Interviewer: What is the target, and where does the binder sit?

Designer: It is a DUF2007 domain-containing protein from an Acidimicrobiia bacterium, possibly just one domain of it. The binder, a nanobody, sits against a strand and a neighboring glutamate-rich helix. Every structure and effect here is computed, and none has been checked by experiment.

Interviewer: Both chains are numbered sequentially, without an antibody scheme.

The target is: MSDDIVEIARYFNIIEGEVACAQLRAEGINAYLKTDNAGGVHPELNFTRGARLMVLAADEERATQIVEAE

The starting nanobody is: QVQLVESGGGSVQPGESLRLSCQASGRALNIYEMAWYRQAPGKQRELVARINLDKSTDYGDSAWGRFTISRDNTRNTVYLQMTSLNVEDTAVYYCNGEIGHPKRPGVILKYWGRGTQVTVSS

Here is the predicted structure of the unmutated complex.
């Protein structure tokens, strides 16, 4: 399908990921954070600190340029 | 920034071999962790093979024993040698590079090629 979704960045600090996601949305890019829920019962194994910034493949190049520049 | 272009895809019959290439431009590959992913219709993109900066390799379950990833930093190219192909290997294969953000500790940037189609059918 034309709606492939790709990860363009990973943030170990989820707040930085939320800011980046909001910046992309403000630029008109459909973006969201995907978090790892595998550690819901094991906080020491929980990777919720890592958040994956997801965009449509069509937006990948533009989104990556924005994130690189901050 | 780095631009990745895959080549070598095509149609083959079960049991045949195929070699994919990923040519990088804009940046030297020697600072990137490189990988191949694939995505079959209706499935999520999955890791096929990764080659780390120290040249160690990791393989996804589907590729183990049949596929070999290698890199040639002087040619700025990563390869995926695929052997013993079967119909389940039909997918778009994507080259991927990962690098730490130059200014933000704890942020990893991921770059993708546009993919090359591999079709295995009898």
């Amino acid at each position: 399908m034309s709606d492939d979704i790709v990860e363009i960045a990973r943030y170990f600090n989820i707040i930085e990921g939320e800011v980046a996601c909001a910046q992309l949305r403000a630029e008109g890019i459909n973006a969201y954070l995907k978090t790892d829920n595998a550690g819901g019962v094991h906080p020491e194994l929980n990777f919720t600190r890592g958040a994956r910034l997801m965009v449509l493949a069509a937006d990948e190049e533009r989104a990556t340029q924005i994130v690189e520049a901050e | 920034q780095v631009q990745l272009v895959e080549s070598g895809g095509g149609s083959v019959q079960p049991g045949e071999s195929l070699r994919l290439s990923c040519q990088a431009s804009g940046r030297a590959l020697n600072i990137y962790e490189m990988a191949w992913y694939r995505q079959a219709p209706g499935k999520q993109r999955e890791l096929v093979a990764r080659i780390n900066l120290d040249k160690s390799t990791d393989y996804g379950d589907s590729a183990w024993g049949r596929f070999t990833i290698s890199r040639d930093n002087t040619r700025n190219t990563v390869y995926l040698q695929m052997t013993s192909l079967n119909v389940e290997d039909t997918a778009v294969y994507y080259c991927n590079g990962e690098i730490g953000h130059p200014k933000r500790p704890g942020v990893i940037l991921k770059y993708w090629g546009r993919g090359t189609q591999v079709t295995v059918s009898s």

How do they meet?

Designer: Mainly through CDR3. The nanobody's G106, I108 and K110 pair backbone to backbone with the target's F12, R10 and I8, as strands do in a sheet. The nanobody's H101, L109 and Y111 gather around the target's E68, and framework W112 reaches the target's E7 and E60.

Interviewer: Replacements are always in the nanobody. What about R104->D, G106->Y, I108->R and Y111->G?

Designer: R104 grazes the target's E16 and E70, G106 and I108 pair with its backbone, and Y111 touches its T64 and hydrogen-bonds to E68. The mutant scores far below the start, with no reliable placement. Removing the tyrosine ring while altering the paired segment may be too disruptive.

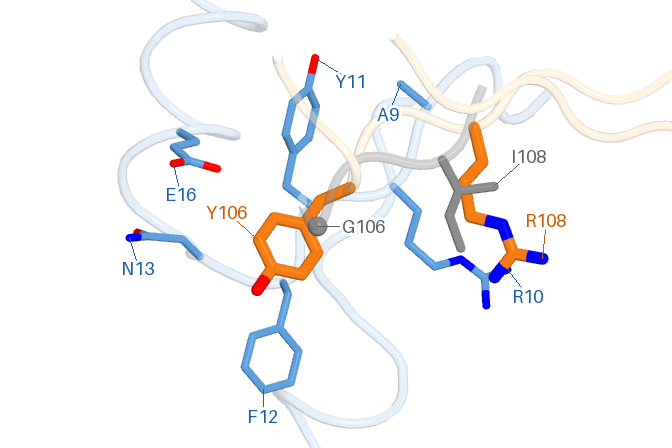
G106->Y and I108->R near target R10, Y11, F12 and E16, with old side chains gray, new ones orange and target residues blue. In every panel, a dashed line is a polar contact in that particular model; the text follows the consensus of the predictions, so the two can differ.

Interviewer: And P105->E with L109->F?

Designer: P105 skims the target's E16, and L109 rests against its E68. The mutant scores about level with the start and is set aside. F109 also reaches the target's A9 and V67, but the nanobody moves: its E98 gains a salt bridge to target R10, while K110 loses one to target E7. Gains and losses may cancel.

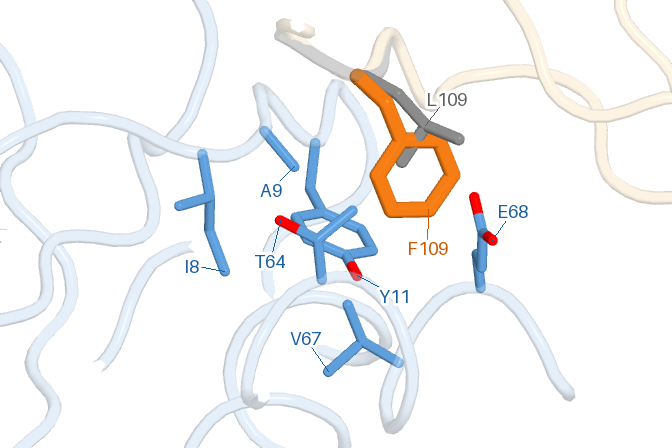
L109->F beside target A9, V67 and E68.

Interviewer: What happens with R104->N and V107->T?

Designer: R104 is peripheral, whereas V107 lies against the target's Y11. The predicted loss is large, and the complex becomes uncertain. Threonine has valine's shape but puts a hydroxyl into an apparently nonpolar contact. Losing arginine's charge near the target's glutamates could also matter.

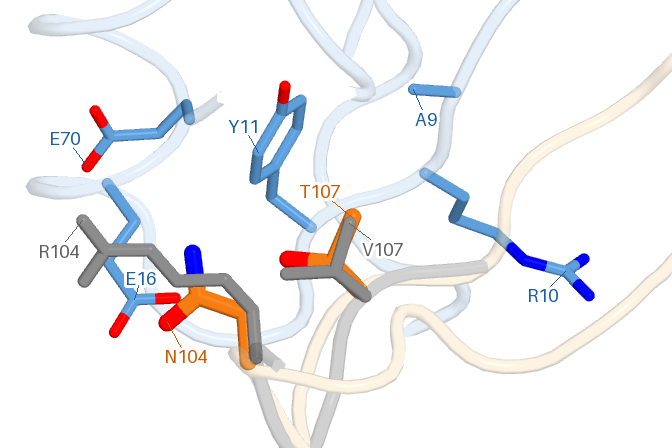
V107->T and R104->N with target Y11, E16 and E70.

Interviewer: How about I99->Q and G100->P?

Designer: Neither CDR3 residue consistently touches the target. The mutant outperforms the start in silico and becomes the current lead. The new residues make no lasting contact either, but the nanobody's Q39 now hydrogen-bonds to target D4, E98 forms a salt bridge with target R10, and P102 meets target E68. K110 also no longer crowds the like-charged target R10. Proline may help by restricting the loop's shape, though its effect isn't isolated.

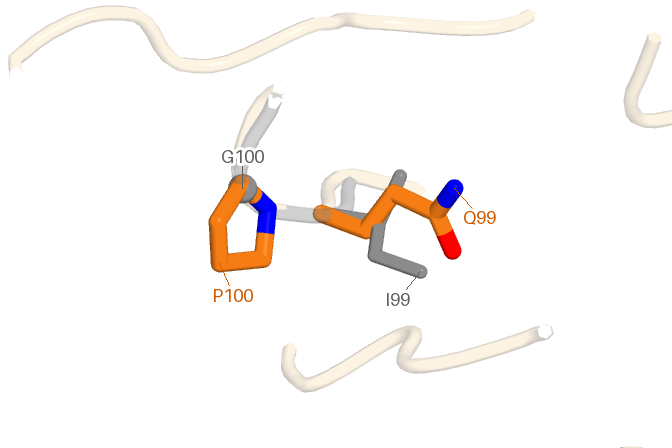
I99->Q and G100->P, with no target residue close enough to draw.

Interviewer: What do Y32->T and K110->P do?

Designer: Y32, in CDR1, brushes the target's R10. K110 forms a salt bridge with target E7 and pairs with I8. The mutant is predicted to bind far worse than the current lead, and no dependable complex emerges. Proline lacks an amide hydrogen, so it probably disrupts the pairing.

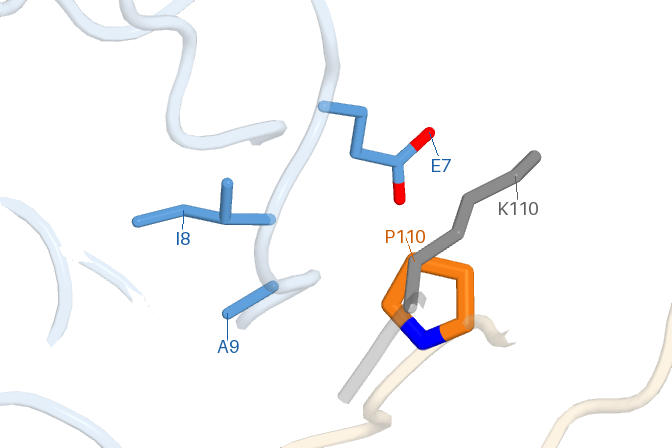
K110->P beside target E7, I8 and A9.

Interviewer: Take Y32->I, V107->P, I108->M and Y111->M.

Designer: Y32 and I108 meet the target's R10, V107 its Y11, and Y111 its T64 and E68. The set is computed to be strongly unfavorable, leaving the placement unresolved. Proline could distort the paired segment, and methionine cannot reproduce tyrosine's hydroxyl bond.

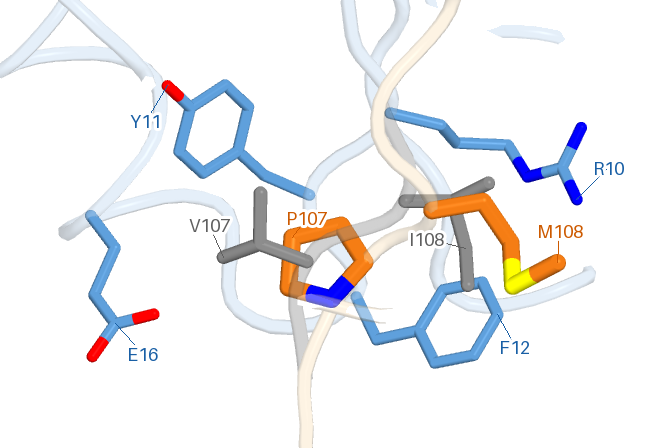
I108->M and V107->P, overlaid on the earlier pose, near target R10, Y11 and F12.

Interviewer: And G106->S with K110->H?

Designer: G106 pairs with the target's F12, while K110 engages its E7 and I8. This mutant scores far below the current lead. Both pairings survive, S106 hydrogen-bonds to target E16, and H110 trades the salt bridge for a hydrogen bond. A few contacts change elsewhere, but they don't clearly explain the drop. Position 106 might need glycine's backbone freedom.

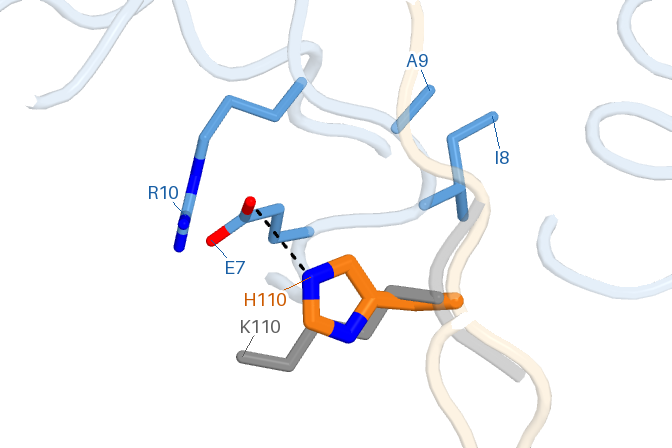
K110->H with target E7, I8, A9 and R10.

Interviewer: What about H101->K and K110->L?

Designer: H101 hydrogen-bonds to the backbone of target V67 and E68, and K110 still has its salt bridge to target E7. The pair brings a predicted gain and becomes the current lead. K101 bonds to the backbone of target V67 and E70. L110 keeps the pairing and lies across target E7, I8 and A9. Nonpolar contact along the strand may be worth more than an exposed salt bridge, though either replacement could be responsible.

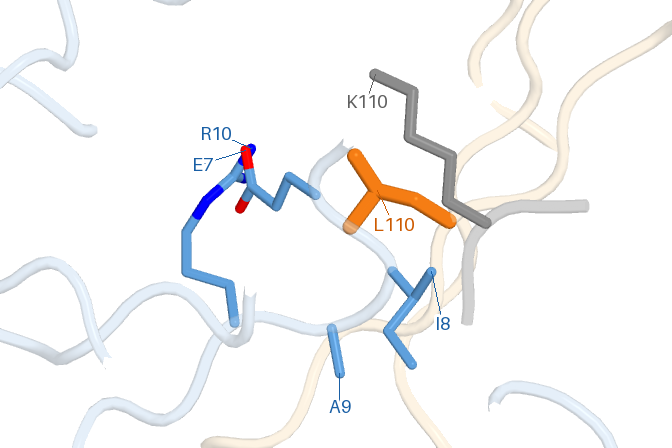
K110->L against target E7, I8, A9 and R10.

Interviewer: How do R104->K and I108->H fare?

Designer: R104 just reaches the target's E70, and I108 pairs with its R10 and now leans on F12. The mutant underperforms heavily in silico. Those contacts persist, although the nanobody's W112 loses its backbone bond to target E60. Histidine favors strands less than isoleucine does, but the contacts hardly account for so large a loss.

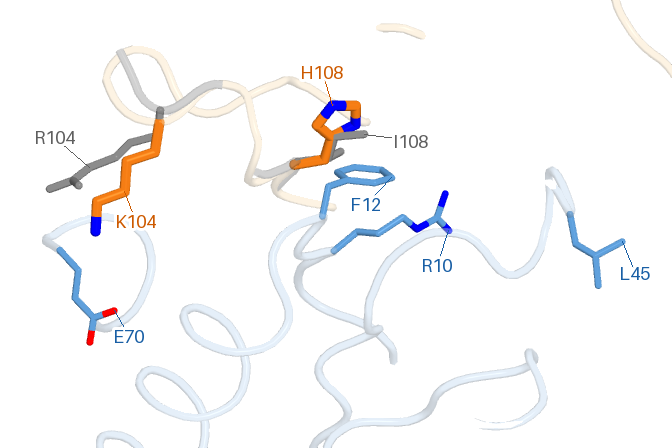
I108->H and R104->K near target R10, F12 and E70.

Interviewer: Consider G106->E with Y111->F.

Designer: G106 pairs with the target's F12, and Y111 touches its T64 and E68, hydrogen-bonding to the latter. Predicted binding is far worse. E106 loses the pairing and sits near the like-charged target E16. F111 keeps T64 but has no hydroxyl for E68. Either change could be costly.

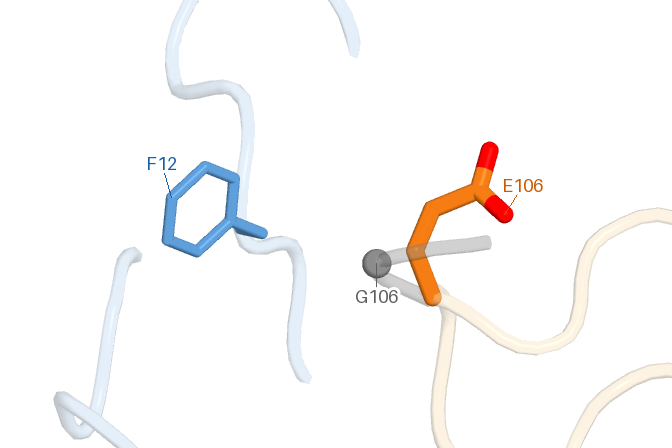
G106->E beside target F12.

Interviewer: And V107->F with I108->D?

Designer: V107 contacts the target's Y11, and I108 its R10 and F12. The result is a large predicted loss, with no trustworthy arrangement. Both old residues are branched strand formers. Aspartate suits strands poorly, and phenylalanine may be too bulky beside Y11.

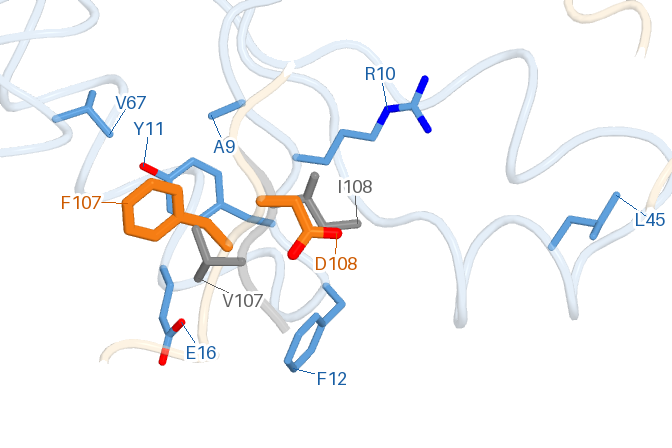
V107->F and I108->D with target R10, Y11 and F12.

Interviewer: What comes of G106->A, V107->P, L109->R and L110->V?

Designer: G106, V107 and L110 follow the target from F12 back to E7, and L109 touches its E68. The mutant scores far below the current lead and cannot be placed with confidence. Proline within the paired segment is again a suspect, as is arginine at a nonpolar position.

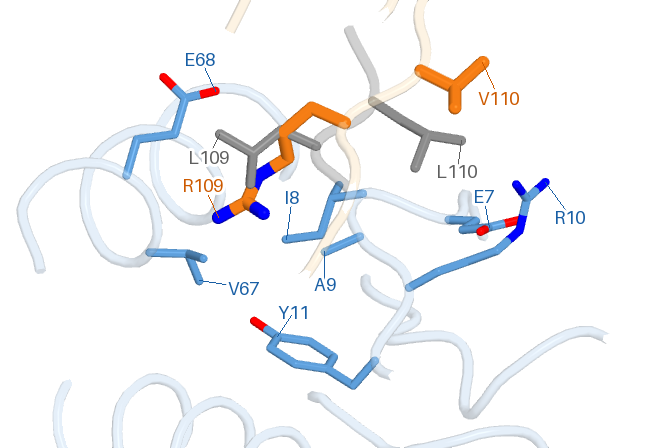
L110->V and L109->R near target E7, I8, A9 and E68.

Interviewer: What about N30->G and K55->L?

Designer: They sit in CDR1 and CDR2, without persistent target contacts. The computed effect is roughly neutral, so the current lead stays. The new residues don't engage the target either, which probably explains the tolerance.

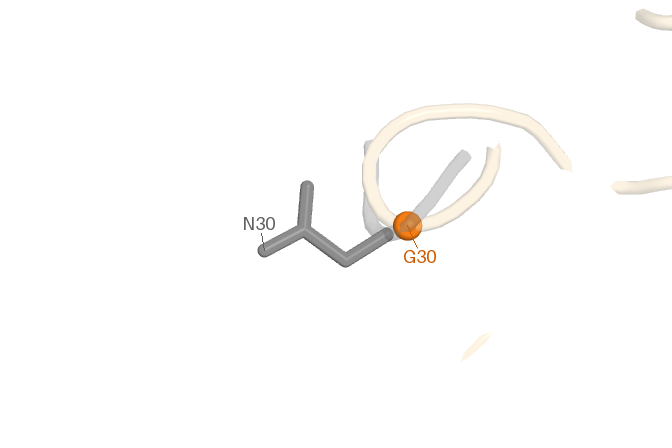
N30->G, with no target residue near enough to show.

Interviewer: How about E33->G, L109->I, L110->F and Y111->P?

Designer: E33, in CDR1, grazes the target's H42. L110 lines its strand, while L109 and Y111 face its helix at E68. The combination is computed to be highly unfavorable, with no convincing docking. Proline removes the tyrosine's hydrogen bond and may bend the neighboring backbone.

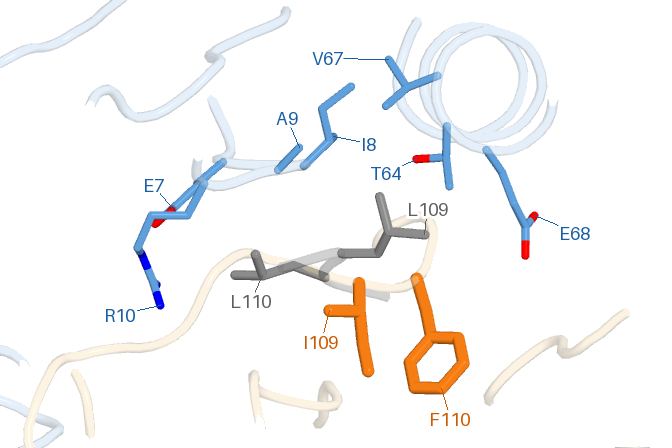
L110->F and L109->I, overlaid on the earlier pose, with target E7, I8, A9 and E68.

Interviewer: And D58->A with L109->Y?

Designer: D58, in CDR2, has no regular target partner, and L109 rests on target E68. The mutant underperforms the current lead by a wide margin in silico. Y109 also reaches target A9 and V67, but the nanobody's K101 loses its bonds to the backbone of target V67 and E70. Phenylalanine was tolerated here in an earlier background, so the added hydroxyl may be intruding, though D58->A could contribute.

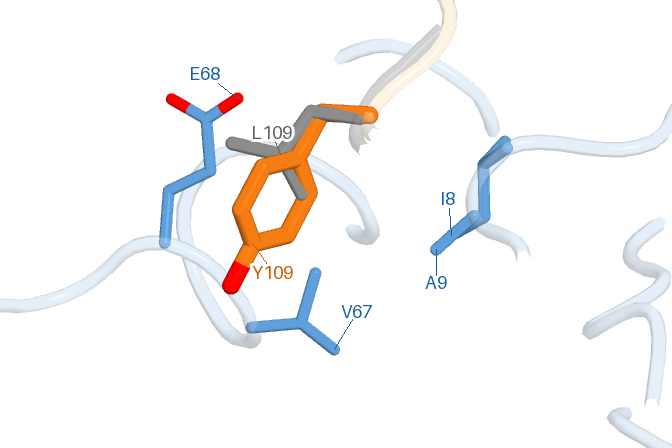
L109->Y beside target A9, V67 and E68.

Interviewer: Take R50->Y, K101->G, L109->R and Y111->Q.

Designer: R50, in CDR2, skims the target's V41. The others converge on its E68, with K101 also bonding to nearby backbone. The predicted loss is severe, and the binding mode is undetermined. Changing all these side chains probably dismantles the grip on the helix end.

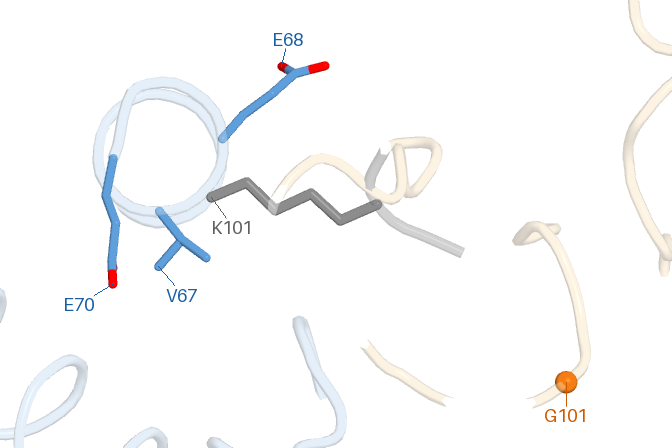
K101->G, overlaid on the earlier pose, near target V67, E68 and E70.

Interviewer: What do R104->L, L109->M, L110->V and Y111->L give?

Designer: R104 brushes the target's E70, L110 follows its strand, and L109 and Y111 touch its E68. The mutant is predicted to bind much worse. V110 keeps the strand contacts and M109 adds target A9 and V67, but L111 disengages. The nanobody shifts, and its W112 loses a bond to target E7 and side-chain contact with E60. Tyrosine may anchor this end of the loop.

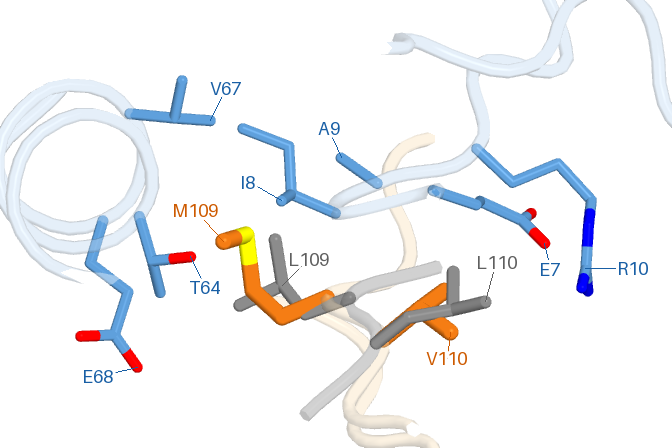
L110->V and L109->M with target I8, A9, V67 and E68.

Interviewer: And S56->R, T57->A, K101->H and I108->V?

Designer: S56 and T57, in CDR2, make no sustained contact. K101 bonds to the backbone of target V67 and E70, and I108 meets target R10 and F12. The mutant scores above the current lead and replaces it. H101 again bonds to the backbone of target V67 and E68, and V108 keeps the pairing while releasing F12. The nanobody's R104 settles against target E70, and W112 against target V6. Valine may preserve the strand with less bulk, but no replacement can be credited alone.

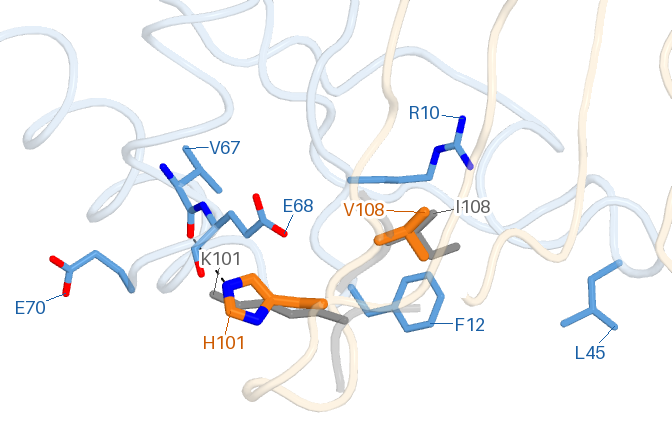
K101->H and I108->V near target R10, F12, V67 and E68.

Interviewer: What about H101->G, R104->I, L110->G and Y111->V?

Designer: H101 and R104 hydrogen-bond to backbone from the target's helix end to E70, L110 covers its strand, and Y111 bonds to E68. The mutant underperforms drastically in silico, without a credible complex. Contacts with both strand and helix are probably lost together.

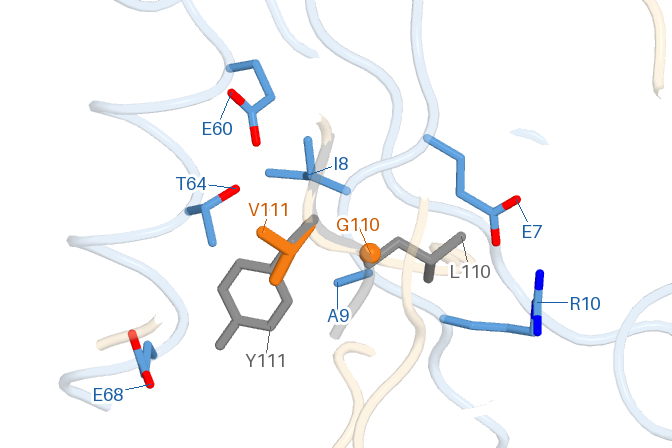
L110->G and Y111->V, overlaid on the earlier pose, with target E7, I8, T64 and E68.

Interviewer: Which design comes out best overall?

Designer: The one carrying S56->R, T57->A, I99->Q, G100->P, I108->V and K110->L, with histidine restored at 101. It scores far above the start, and its predicted interface is confident.

Its sequence is: QVQLVESGGGSVQPGESLRLSCQASGRALNIYEMAWYRQAPGKQRELVARINLDKRADYGDSAWGRFTISRDNTRNTVYLQMTSLNVEDTAVYYCNGEQPHPKRPGVVLLYWGRGTQVTVSS

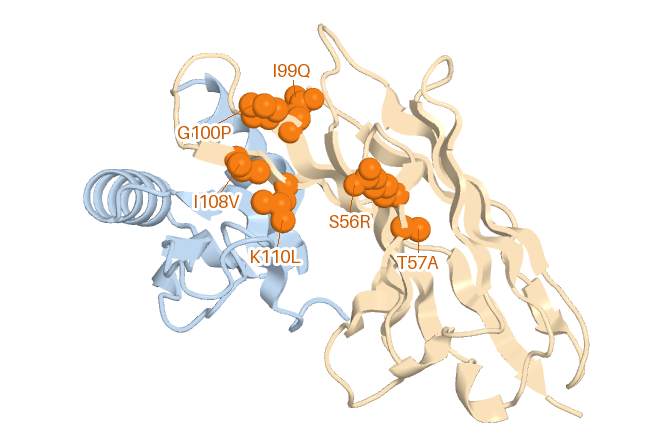
The final complex, with the target pale blue, the nanobody pale orange and side chains differing from the start as orange spheres.

Interviewer: So what does this target want from a binder?

Designer: The predictions favor a CDR3 that pairs with the target's I8, R10 and F12. In the nanobody, that means glycine at 106, valine at 107 against target Y11, valine or isoleucine at 108, and leucine at 110. For the target's helix, they favor leucine at 109, tyrosine at 111 bonding to target E68, and a hydrogen-bond donor such as histidine at 101. The nanobody's R104, E98 and W112 add contacts to target E70, R10 and E60 respectively, with Q99 and P100 possibly shaping the loop.

They argue against proline within the paired segment, acidic residues at 106 or 108, and losing Y111's ring or hydroxyl. Since the replacements all come in groups, these preferences for individual positions remain inferences.